A lysine stands out from one helix of the target, a Trm112p-like protein from green plants, offering a binder both a positive charge and a long, greasy stem. A histidine and a phenylalanine lie just before it in the chain, and a leucine and a methionine near the N-terminus extend the site.

Target: MRLLTHNMLACNIKGVTKGFPLGIEHTRLETKESELNADFLRHIFPKLDWKAFHEAAQSVGVNNIPDQVEPVMLDDDEFLRKFHHALLEVHLEEGALICPETGRRFPVTKGVPNMLLNEDEV

Starting nanobody: EVQLVESGGGLVQPGGSLRLSCTTSTSISSLLITGWYRQAPGKQRELVASIPMAARLKYADSMKGRFTISRDNARNTVFLEMNNLTTEDTAVYYCNADKLISVDGFADYWGQGTQVTVSS

A model of the two together, with the target as the first chain:
Amino acid sequence: MRLLTHNMLACNIKGVTKGFPLGIEHTRLETKESELNADFLRHIFPKLDWKAFHEAAQSVGVNNIPDQVEPVMLDDDEFLRKFHHALLEVHLEEGALICPETGRRFPVTKGVPNMLLNEDEV
Amino acid sequence: EVQLVESGGGLVQPGGSLRLSCTTSTSISSLLITGWYRQAPGKQRELVASIPMAARLKYADSMKGRFTISRDNARNTVFLEMNNLTTEDTAVYYCNADKLISVDGFADYWGQGTQVTVSS
């Protein structure tokens, strides 16, 4: 699971209103290099919750992401490399995503989060 | 291939309201994020609102309190409700969706656009 996917997930348990961002517990992280696409990064940037992404990056050991981004930074190759690496190259392979309100754990196995809810949770 | 079809544009007076619809050819649950962009004459296309698969809403600051994005997963439809419209809201409104297609690839899809004209 990449941090792009993490930014798009929330706890959807019935009655939960503060189910985002999910906490991250990691037992295995992997770096998988991929081709940087600057146009995609500029496209996806306004769709991200940047605060949630910055906090998630720190939780997986990536501490070089600025907490605020000015529009001119999207033309900076150094920033785009850091952004690309954190967003798309760090993979949570084993661990869990944690509801910040209820503490409910959603396991991540082989890079796939299991977001399925029990019948009493819907 | 994902097809997006917008409807609900038109001519409206200042202070009026419109509801835009976007129907997707695939399940909305298979899309990473859906949303609305607009492009006024002589301006760059800008994000209006987006709704990810997790239903965490995001709006451009200038649209907060006037515009509402929502979805109906059963009908594969995304809505944009626009209230208190001004001449500044005159633009072509585009539905957009992003889909994860590979380990290192994303596809973005766009509708043809629907014209919104705010004039007295």
């Amino acid at each position: 699971m990449r941090l792009l996917t993490h930014n798009m997930l929330a706890c959807n348990i019935k009655g939960v209103t503060k189910g985002f961002p999910l906490g991250i517990e990691h037992t295995r992280l992997e770096t998988k290099e991929s081709e940087l696409n600057a146009d995609f990064l500029r496209h996806i940037f306004p769709k991200l919750d940047w605060k949630a992404f910055h906090e998630a990056a720190q939780s997986v050991g990536v501490n070089n992401i600025p907490d605020q981004v000015e529009p001119v930074m999207l033309d900076d190759d150094e920033f785009l490399r850091k952004f690309h690496h954190a967003l798309l190259e760090v993979h949570l392979e084993e661990g869990a995503l944690i509801c910040p309100e209820t503490g409910r754990r959603f396991p991540v196995t082989k890079g796939v989060p299991n977001m399925l809810l029990n019948e009493d949770e819907v | 291939e994902v097809q997006l079809v917008e409807s609900g544009g038109g001519l409206v007076q200042p202070g009026g309201s419109l509801r835009l619809s976007c129907t997707t050819s695939t399940s909305i649950s298979s899309l990473l994020i859906t949303g609305w962009y607009r492009q006024a004459p002589g301006k760059q296309r800008e994000l209006v609102a987006s709704i990810p698969m997790a239903a965490r809403l995001k709006y451009a600051d200038s649209m907060k309190g006037r515009f509402t994005i929502s979805r109906d997963n059963a009908r594969n439809t995304v809505f944009l409700e626009m209230n208190n419209l001004t001449t500044e809201d005159t633009a072509v409104y585009y539905c957009n969706a992003d889909k994860l297609i590979s380990v290192d690839g994303f596809a973005d899809y766009w509708g043809q656009g629907t014209q919104v004209t705010v004039s007295s």

All structures and binding outcomes here are computed, and none has been measured. Numbering runs sequentially along each chain and follows no antibody scheme.

The lysine is target K47, and the starting binder surrounds it with I33, Y37, K58, N96 and D98. CDR1 and CDR2 meet at target M8, while CDR3 reaches target R2, L4, F40, H43 and L88. Each design is compared with the parent, the best design up to that point.

## Design 1: I33F

Introducing I33F into CDR1 leaves the predicted affinity about unchanged. The isoleucine lies between target M8 and K47, and the phenylalanine keeps both while reaching I44. Elsewhere, binder L32 and F106 lose target L4, and binder A54 loses target A10. The ring's gain may be offset by these losses, and the parent keeps I33.

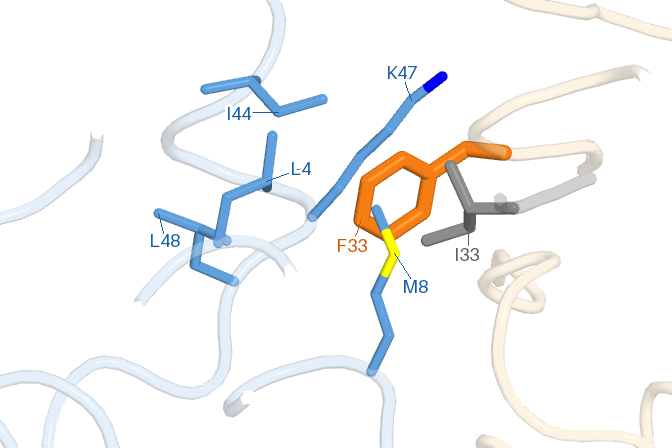
I33F near target M8, I44 and K47, with the old side chain gray, the new one orange and target residues blue. Only one of the repeated predictions is pictured each time, with dashes for its possible hydrogen bonds; the text goes by what most predictions agree on, which may be fewer bonds.

## Design 2: R56M

The computed verdict on R56M, in CDR2, is detrimental. The arginine hydrogen-bonds to target N7, including its backbone, and leans against F20. Methionine offers length without the charge or the hydrogen-bond donors, and the complex can no longer be modelled reliably. Losing that polar character is a plausible cause. R56 stays.

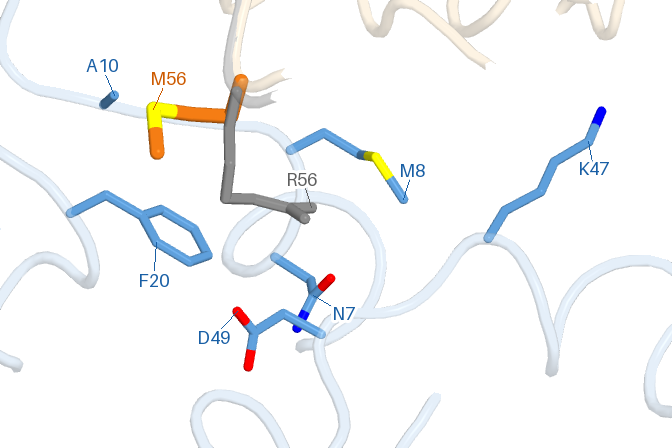
R56M with target N7, A10 and F20.

## Design 3: S50N

The S50N variant is predicted to bind about as strongly as the parent. Serine and asparagine alike only graze target K47 from this CDR2 position, so the amide finds no new partner. Binder K58 loses its contact with K47 and binder F106 loses target L88, at little apparent cost. The swap is not kept.

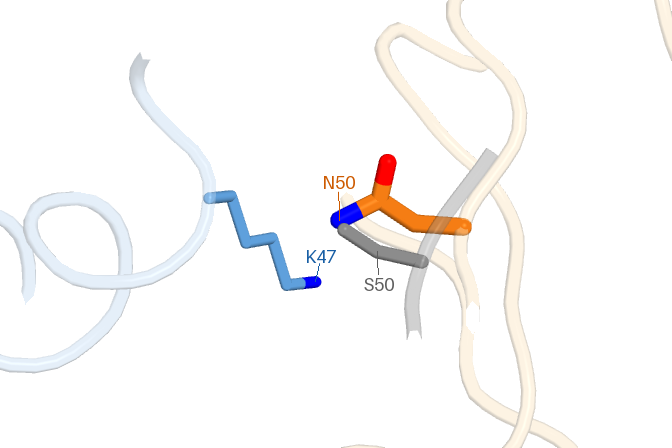
S50N beside target K47.

## Design 4: L32P

Introducing L32P into CDR1 decreases the predicted affinity. The leucine bridges target L4 and M8, a natural match of hydrophobic side chains. Proline has less reach and constrains the backbone, and either could matter, though the variant's placement is too uncertain to tell. L32 stays.

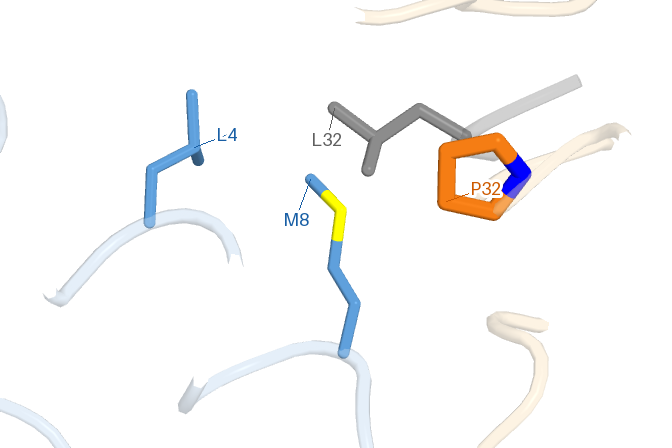
L32P with target L4 and M8.

## Design 5: D98Q

The prediction for D98Q, in CDR3, is unfavorable. The aspartate does two jobs, forming a salt bridge with target K47 and a hydrogen bond with H43. Glutamine can hydrogen-bond, but it is neutral and longer, and no dependable binding mode emerges. Charge, reach or both may matter here, and the parent keeps D98.

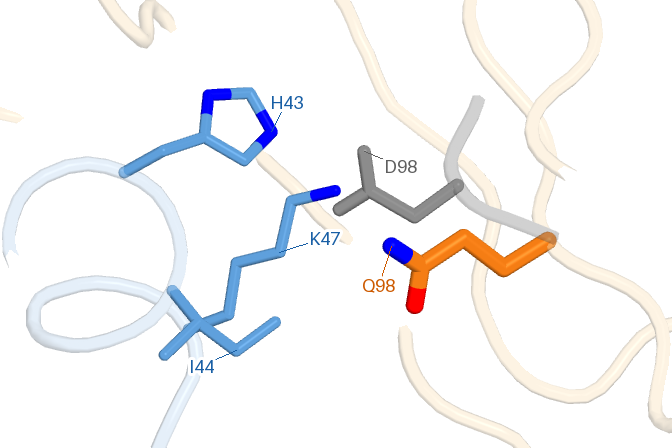
D98Q with target H43, I44 and K47.

## Design 6: L32P and D108E

The variant combining L32P with D108E is expected to bind less strongly. It again removes the leucine from target L4 and M8, and it lengthens a CDR3 acid that only brushes target H43. The modelled arrangement is unreliable. Since L32P was unfavorable alone, all we learn about D108E is that it does not rescue the proline. Both are dropped.

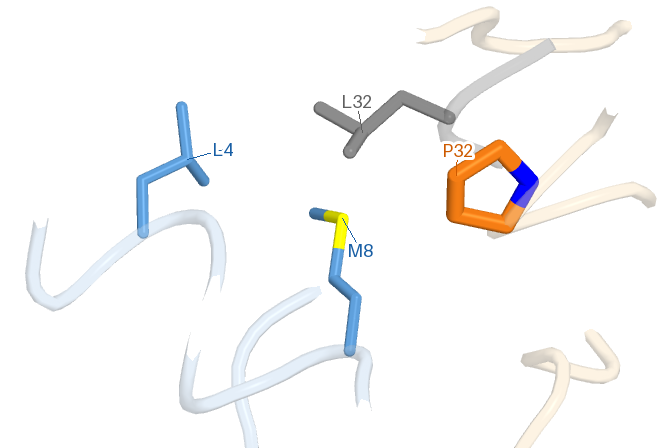
The L32P swap with target L4 and M8.

## Design 7: A54S and D104N

Introducing A54S and D104N together greatly increases the predicted affinity. In CDR2, the alanine makes a backbone-to-backbone hydrogen bond with target M8 and touches L9 and A10; in this model the serine holds only L9. In CDR3, the aspartate skims target R2 and S34, and the asparagine just S34. Binder F106 also loses target L4.

These contacts do not explain the gain. Serine adds a hydroxyl beside a target loop, and asparagine removes a charge near target E33, but neither swap is tested alone. Both go into the new parent.

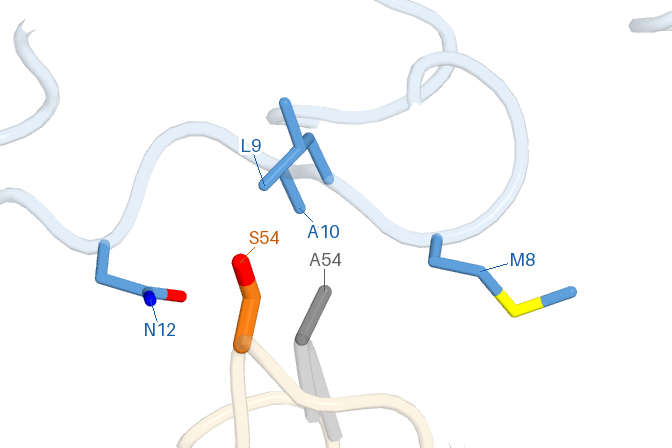
The A54S swap with target M8, L9, A10 and N12.

## Design 8: L32I and D98K

The computed verdict on L32I with D98K is strongly detrimental. Isoleucine moves the branch point of the side chain that meets target L4 and M8. Lysine reverses the charge of the residue that pairs with target K47 and bonds to H43. Repulsion is an obvious suspect, but with two swaps and no trustworthy model of the complex, it remains an inference. The parent stands.

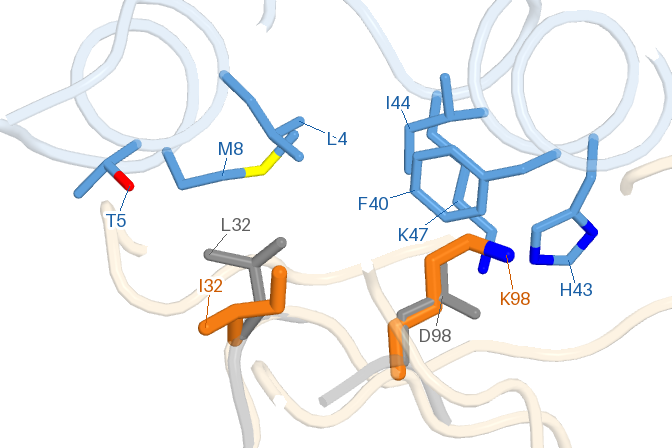
L32I and D98K, laid onto the parent's pose, with target L4, M8, H43 and K47.

## Design 9: L32W and D98E

The variant with L32W and D98E is predicted to bind far less strongly. Tryptophan brings much more bulk to the position facing target L4 and M8, while glutamate keeps the charge for K47 but carries it one carbon farther out. Again the binder cannot be placed with confidence. Either crowding or a misplaced carboxylate could be responsible, and neither swap is kept.

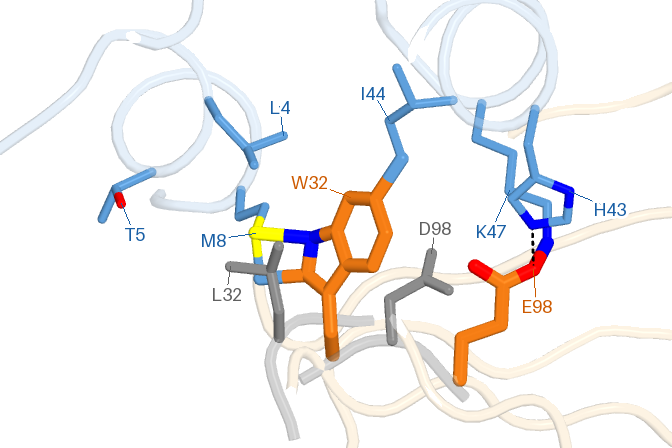
L32W and D98E with target L4, M8, H43 and K47.

## Design 10: L100Y

Introducing L100Y into CDR3 increases the predicted affinity. The leucine touches only target L4. Tyrosine keeps that contact, adds R2, and hydrogen-bonds to T5, including its backbone. This patch mixes greasy and polar groups, so a ring tipped with a hydroxyl probably suits it better than a plain hydrocarbon. Y100 joins the parent.

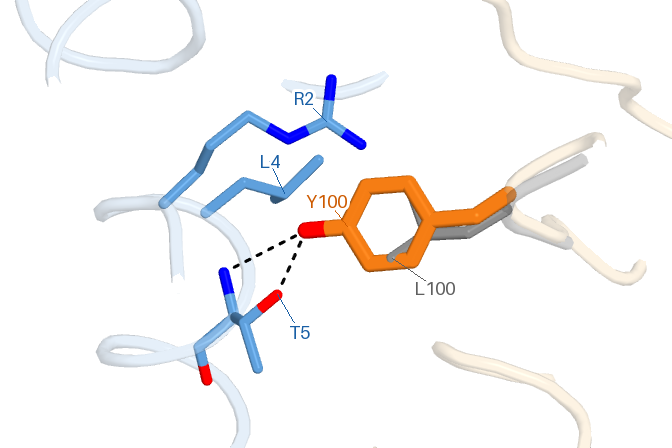
L100Y with target R2, L4 and T5.

## Design 11: Y100L and F106W

The prediction for Y100L with F106W, both in CDR3, is unfavorable. Back as leucine, position 100 loses its hydrogen bonds and only grazes target R2, L4 and T5. At 106, phenylalanine nestles against target L4, F40 and L88, whereas tryptophan retains only F40. Both positions lose contacts, so the cost cannot be assigned to one. The parent is unchanged.

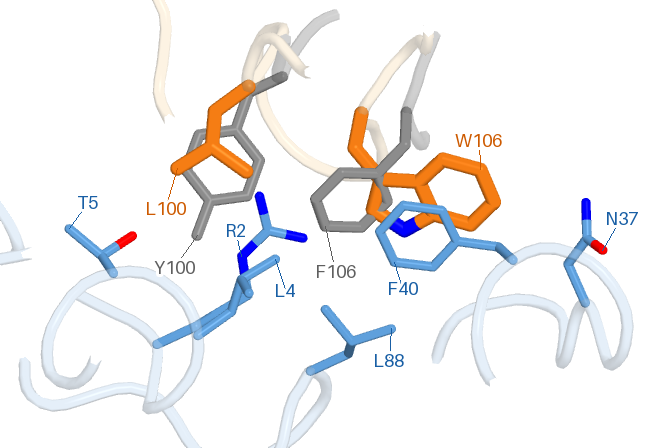
Y100L and F106W with target R2, L4, T5, F40 and L88.

## Design 12: N104Y and D108N

The variant carrying N104Y and D108N in CDR3 is expected to bind much less strongly. Locally, little looks amiss: tyrosine rests against target S34 as asparagine did, and N108 keeps its contact with target H43 and adds a hydrogen bond. Farther off, binder K58 loses its bond to the backbone of target P46, and framework W110 loses H43. The binder may have shifted, though we cannot say which swap would cause that. Both are dropped.

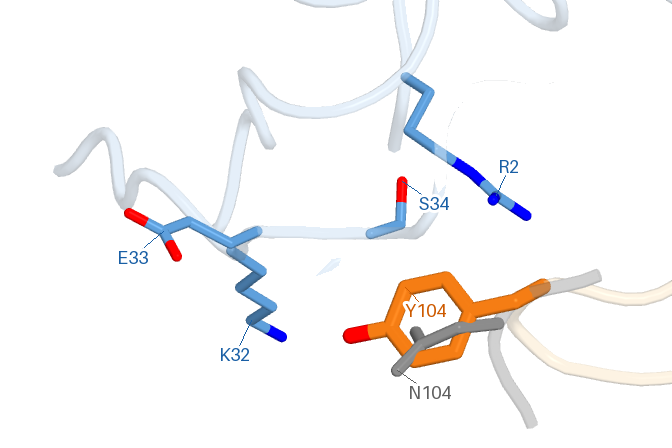
The N104Y swap with target R2, E33 and S34.

## Design 13: P52I

Introducing P52I into CDR2 sharply decreases the predicted affinity. The proline sits against target M8, and the isoleucine variant has no well-defined position on the target. As isoleucine is also hydrophobic, the proline's compact shape or its restraint of the loop is probably what counts. P52 stays.

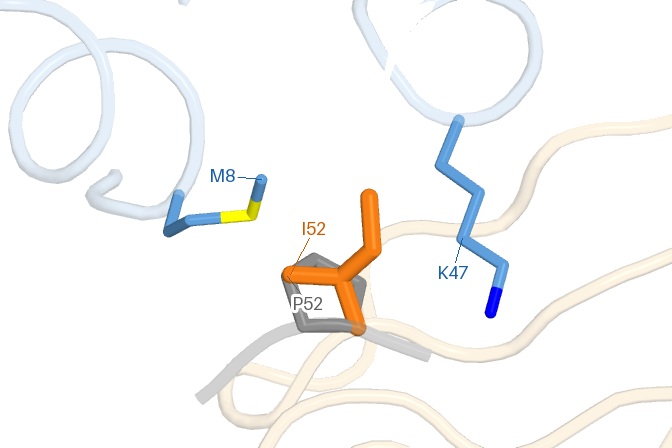
P52I with target M8 and K47.

## Design 14: F106W

The computed verdict on F106W alone is strongly detrimental. With Y100 still present, replacing the phenylalanine that fits among target L4, F40 and L88 leaves no reliable model of the complex. The larger indole may not fit this hydrophobic cluster, which would agree with its lost contacts in design 11. F106 stays.

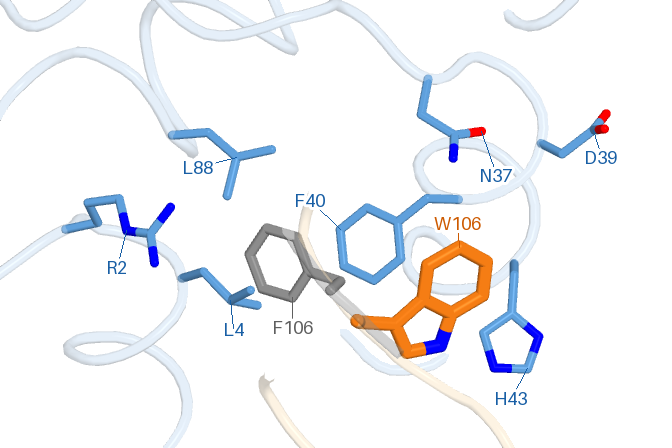
F106W with target L4, F40 and L88.

## Design 15: R56K

The R56K variant is predicted to bind more strongly. Yet the lysine gives up the arginine's hydrogen bonds to target N7 and its contact with F20, and finds no steady partner. Binder S50 now settles against target K47, while binder K58 loses K47 and its bond to the L48 backbone.

The contacts do not account for the improvement. Methionine was unfavorable here in an earlier parent, so positive charge, or at least polarity, may matter more than the arginine's particular bonds. K56 is carried forward.

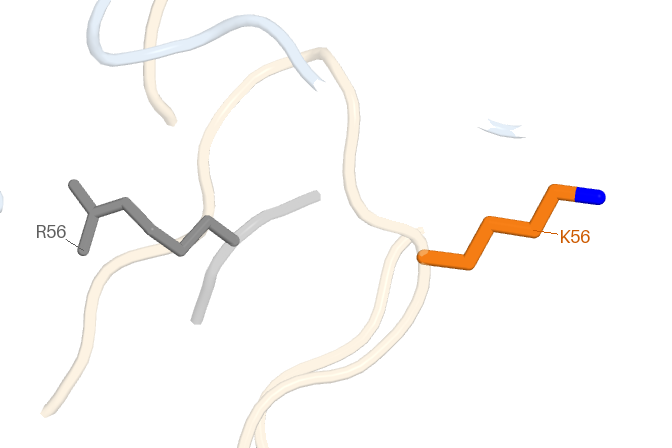
R56K, with the old binder laid onto the new pose and no target residue close enough to be drawn.

## Design 16: F106Y

Introducing F106Y decreases the predicted affinity. The tyrosine keeps target F40 and L88 and picks up N37, but it loses L4 and its hydroxyl gains no hydrogen bond. Taken with tryptophan, this suggests that the cluster prefers a ring that is no larger than phenylalanine and entirely nonpolar. The parent keeps F106.

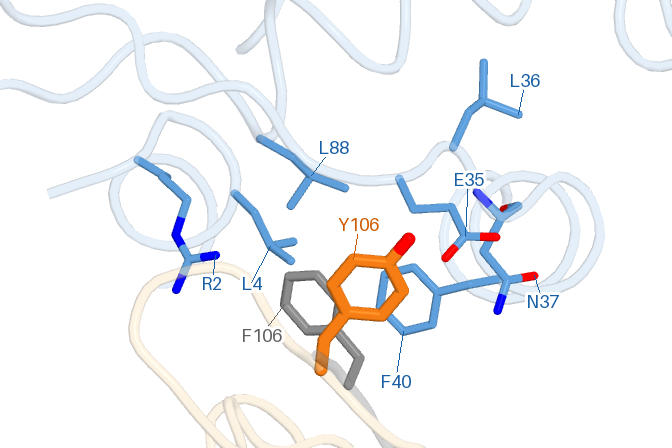
F106Y with target L4, N37, F40 and L88.

## Design 17: S54R

The prediction for S54R is strongly unfavorable. As modelled in the current parent, the serine is much better connected than in design 7: it hydrogen-bonds to the backbone of target M8 and A10, touches L9 and A10, and bonds to N12 through its own backbone.

Arginine keeps the backbone pairing with M8, adds a bond to the N7 backbone and spreads over M8 and F20, but it loses the other hydrogen bonds. A small residue seated close to this loop appears to be worth more than a long one that covers more surface. S54 stays.

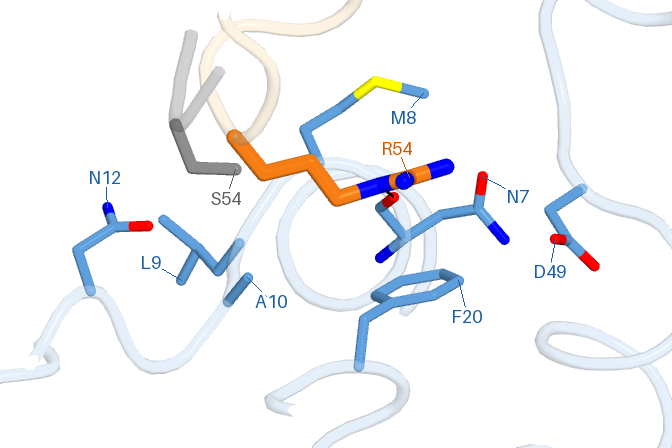
S54R with target N7, M8, A10, N12 and F20.

## What the target wants

The best design is design 15, carrying A54S, R56K, L100Y and D104N. It is predicted to bind far more strongly than the starting nanobody, with a confidently modelled interface.

Final sequence: EVQLVESGGGLVQPGGSLRLSCTTSTSISSLLITGWYRQAPGKQRELVASIPMSAKLKYADSMKGRFTISRDNARNTVFLEMNNLTTEDTAVYYCNADKYISVNGFADYWGQGTQVTVSS

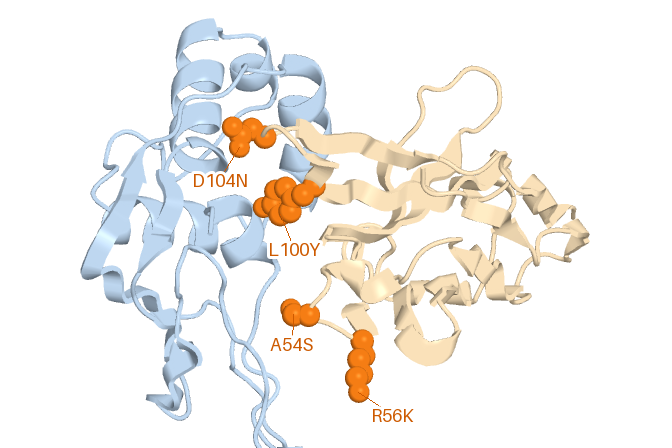
The final complex, with the target pale blue, the binder pale orange and the side chains changed from the start as orange spheres.

At target K47 and H43, the predictions favor aspartate at binder position 98, supported by N96, Y37 and L47 around the lysine and W110 against the histidine. Around target M8 and L4, they favor leucine at 32 and proline at 52, with some latitude at 33. The cluster of target L4, F40 and L88 is best served by phenylalanine at 106, and the adjoining R2 and T5 by a tyrosine at 100 that can both make hydrophobic contact and hydrogen-bond.

Along the target loop from L9 to N12, the predictions favor a small residue at 54, with serine carried forward alongside N104. At 56 they favor lysine, although it has no steady contact.

They argue against neutralizing D98, putting proline at 32, replacing P52 with isoleucine, enlarging F106, or placing arginine at 54 or methionine at 56. Extra contacts alone are a poor guide on this target: S54R and the D108N pair each add a new hydrogen bond, and both are predicted to bind far less strongly.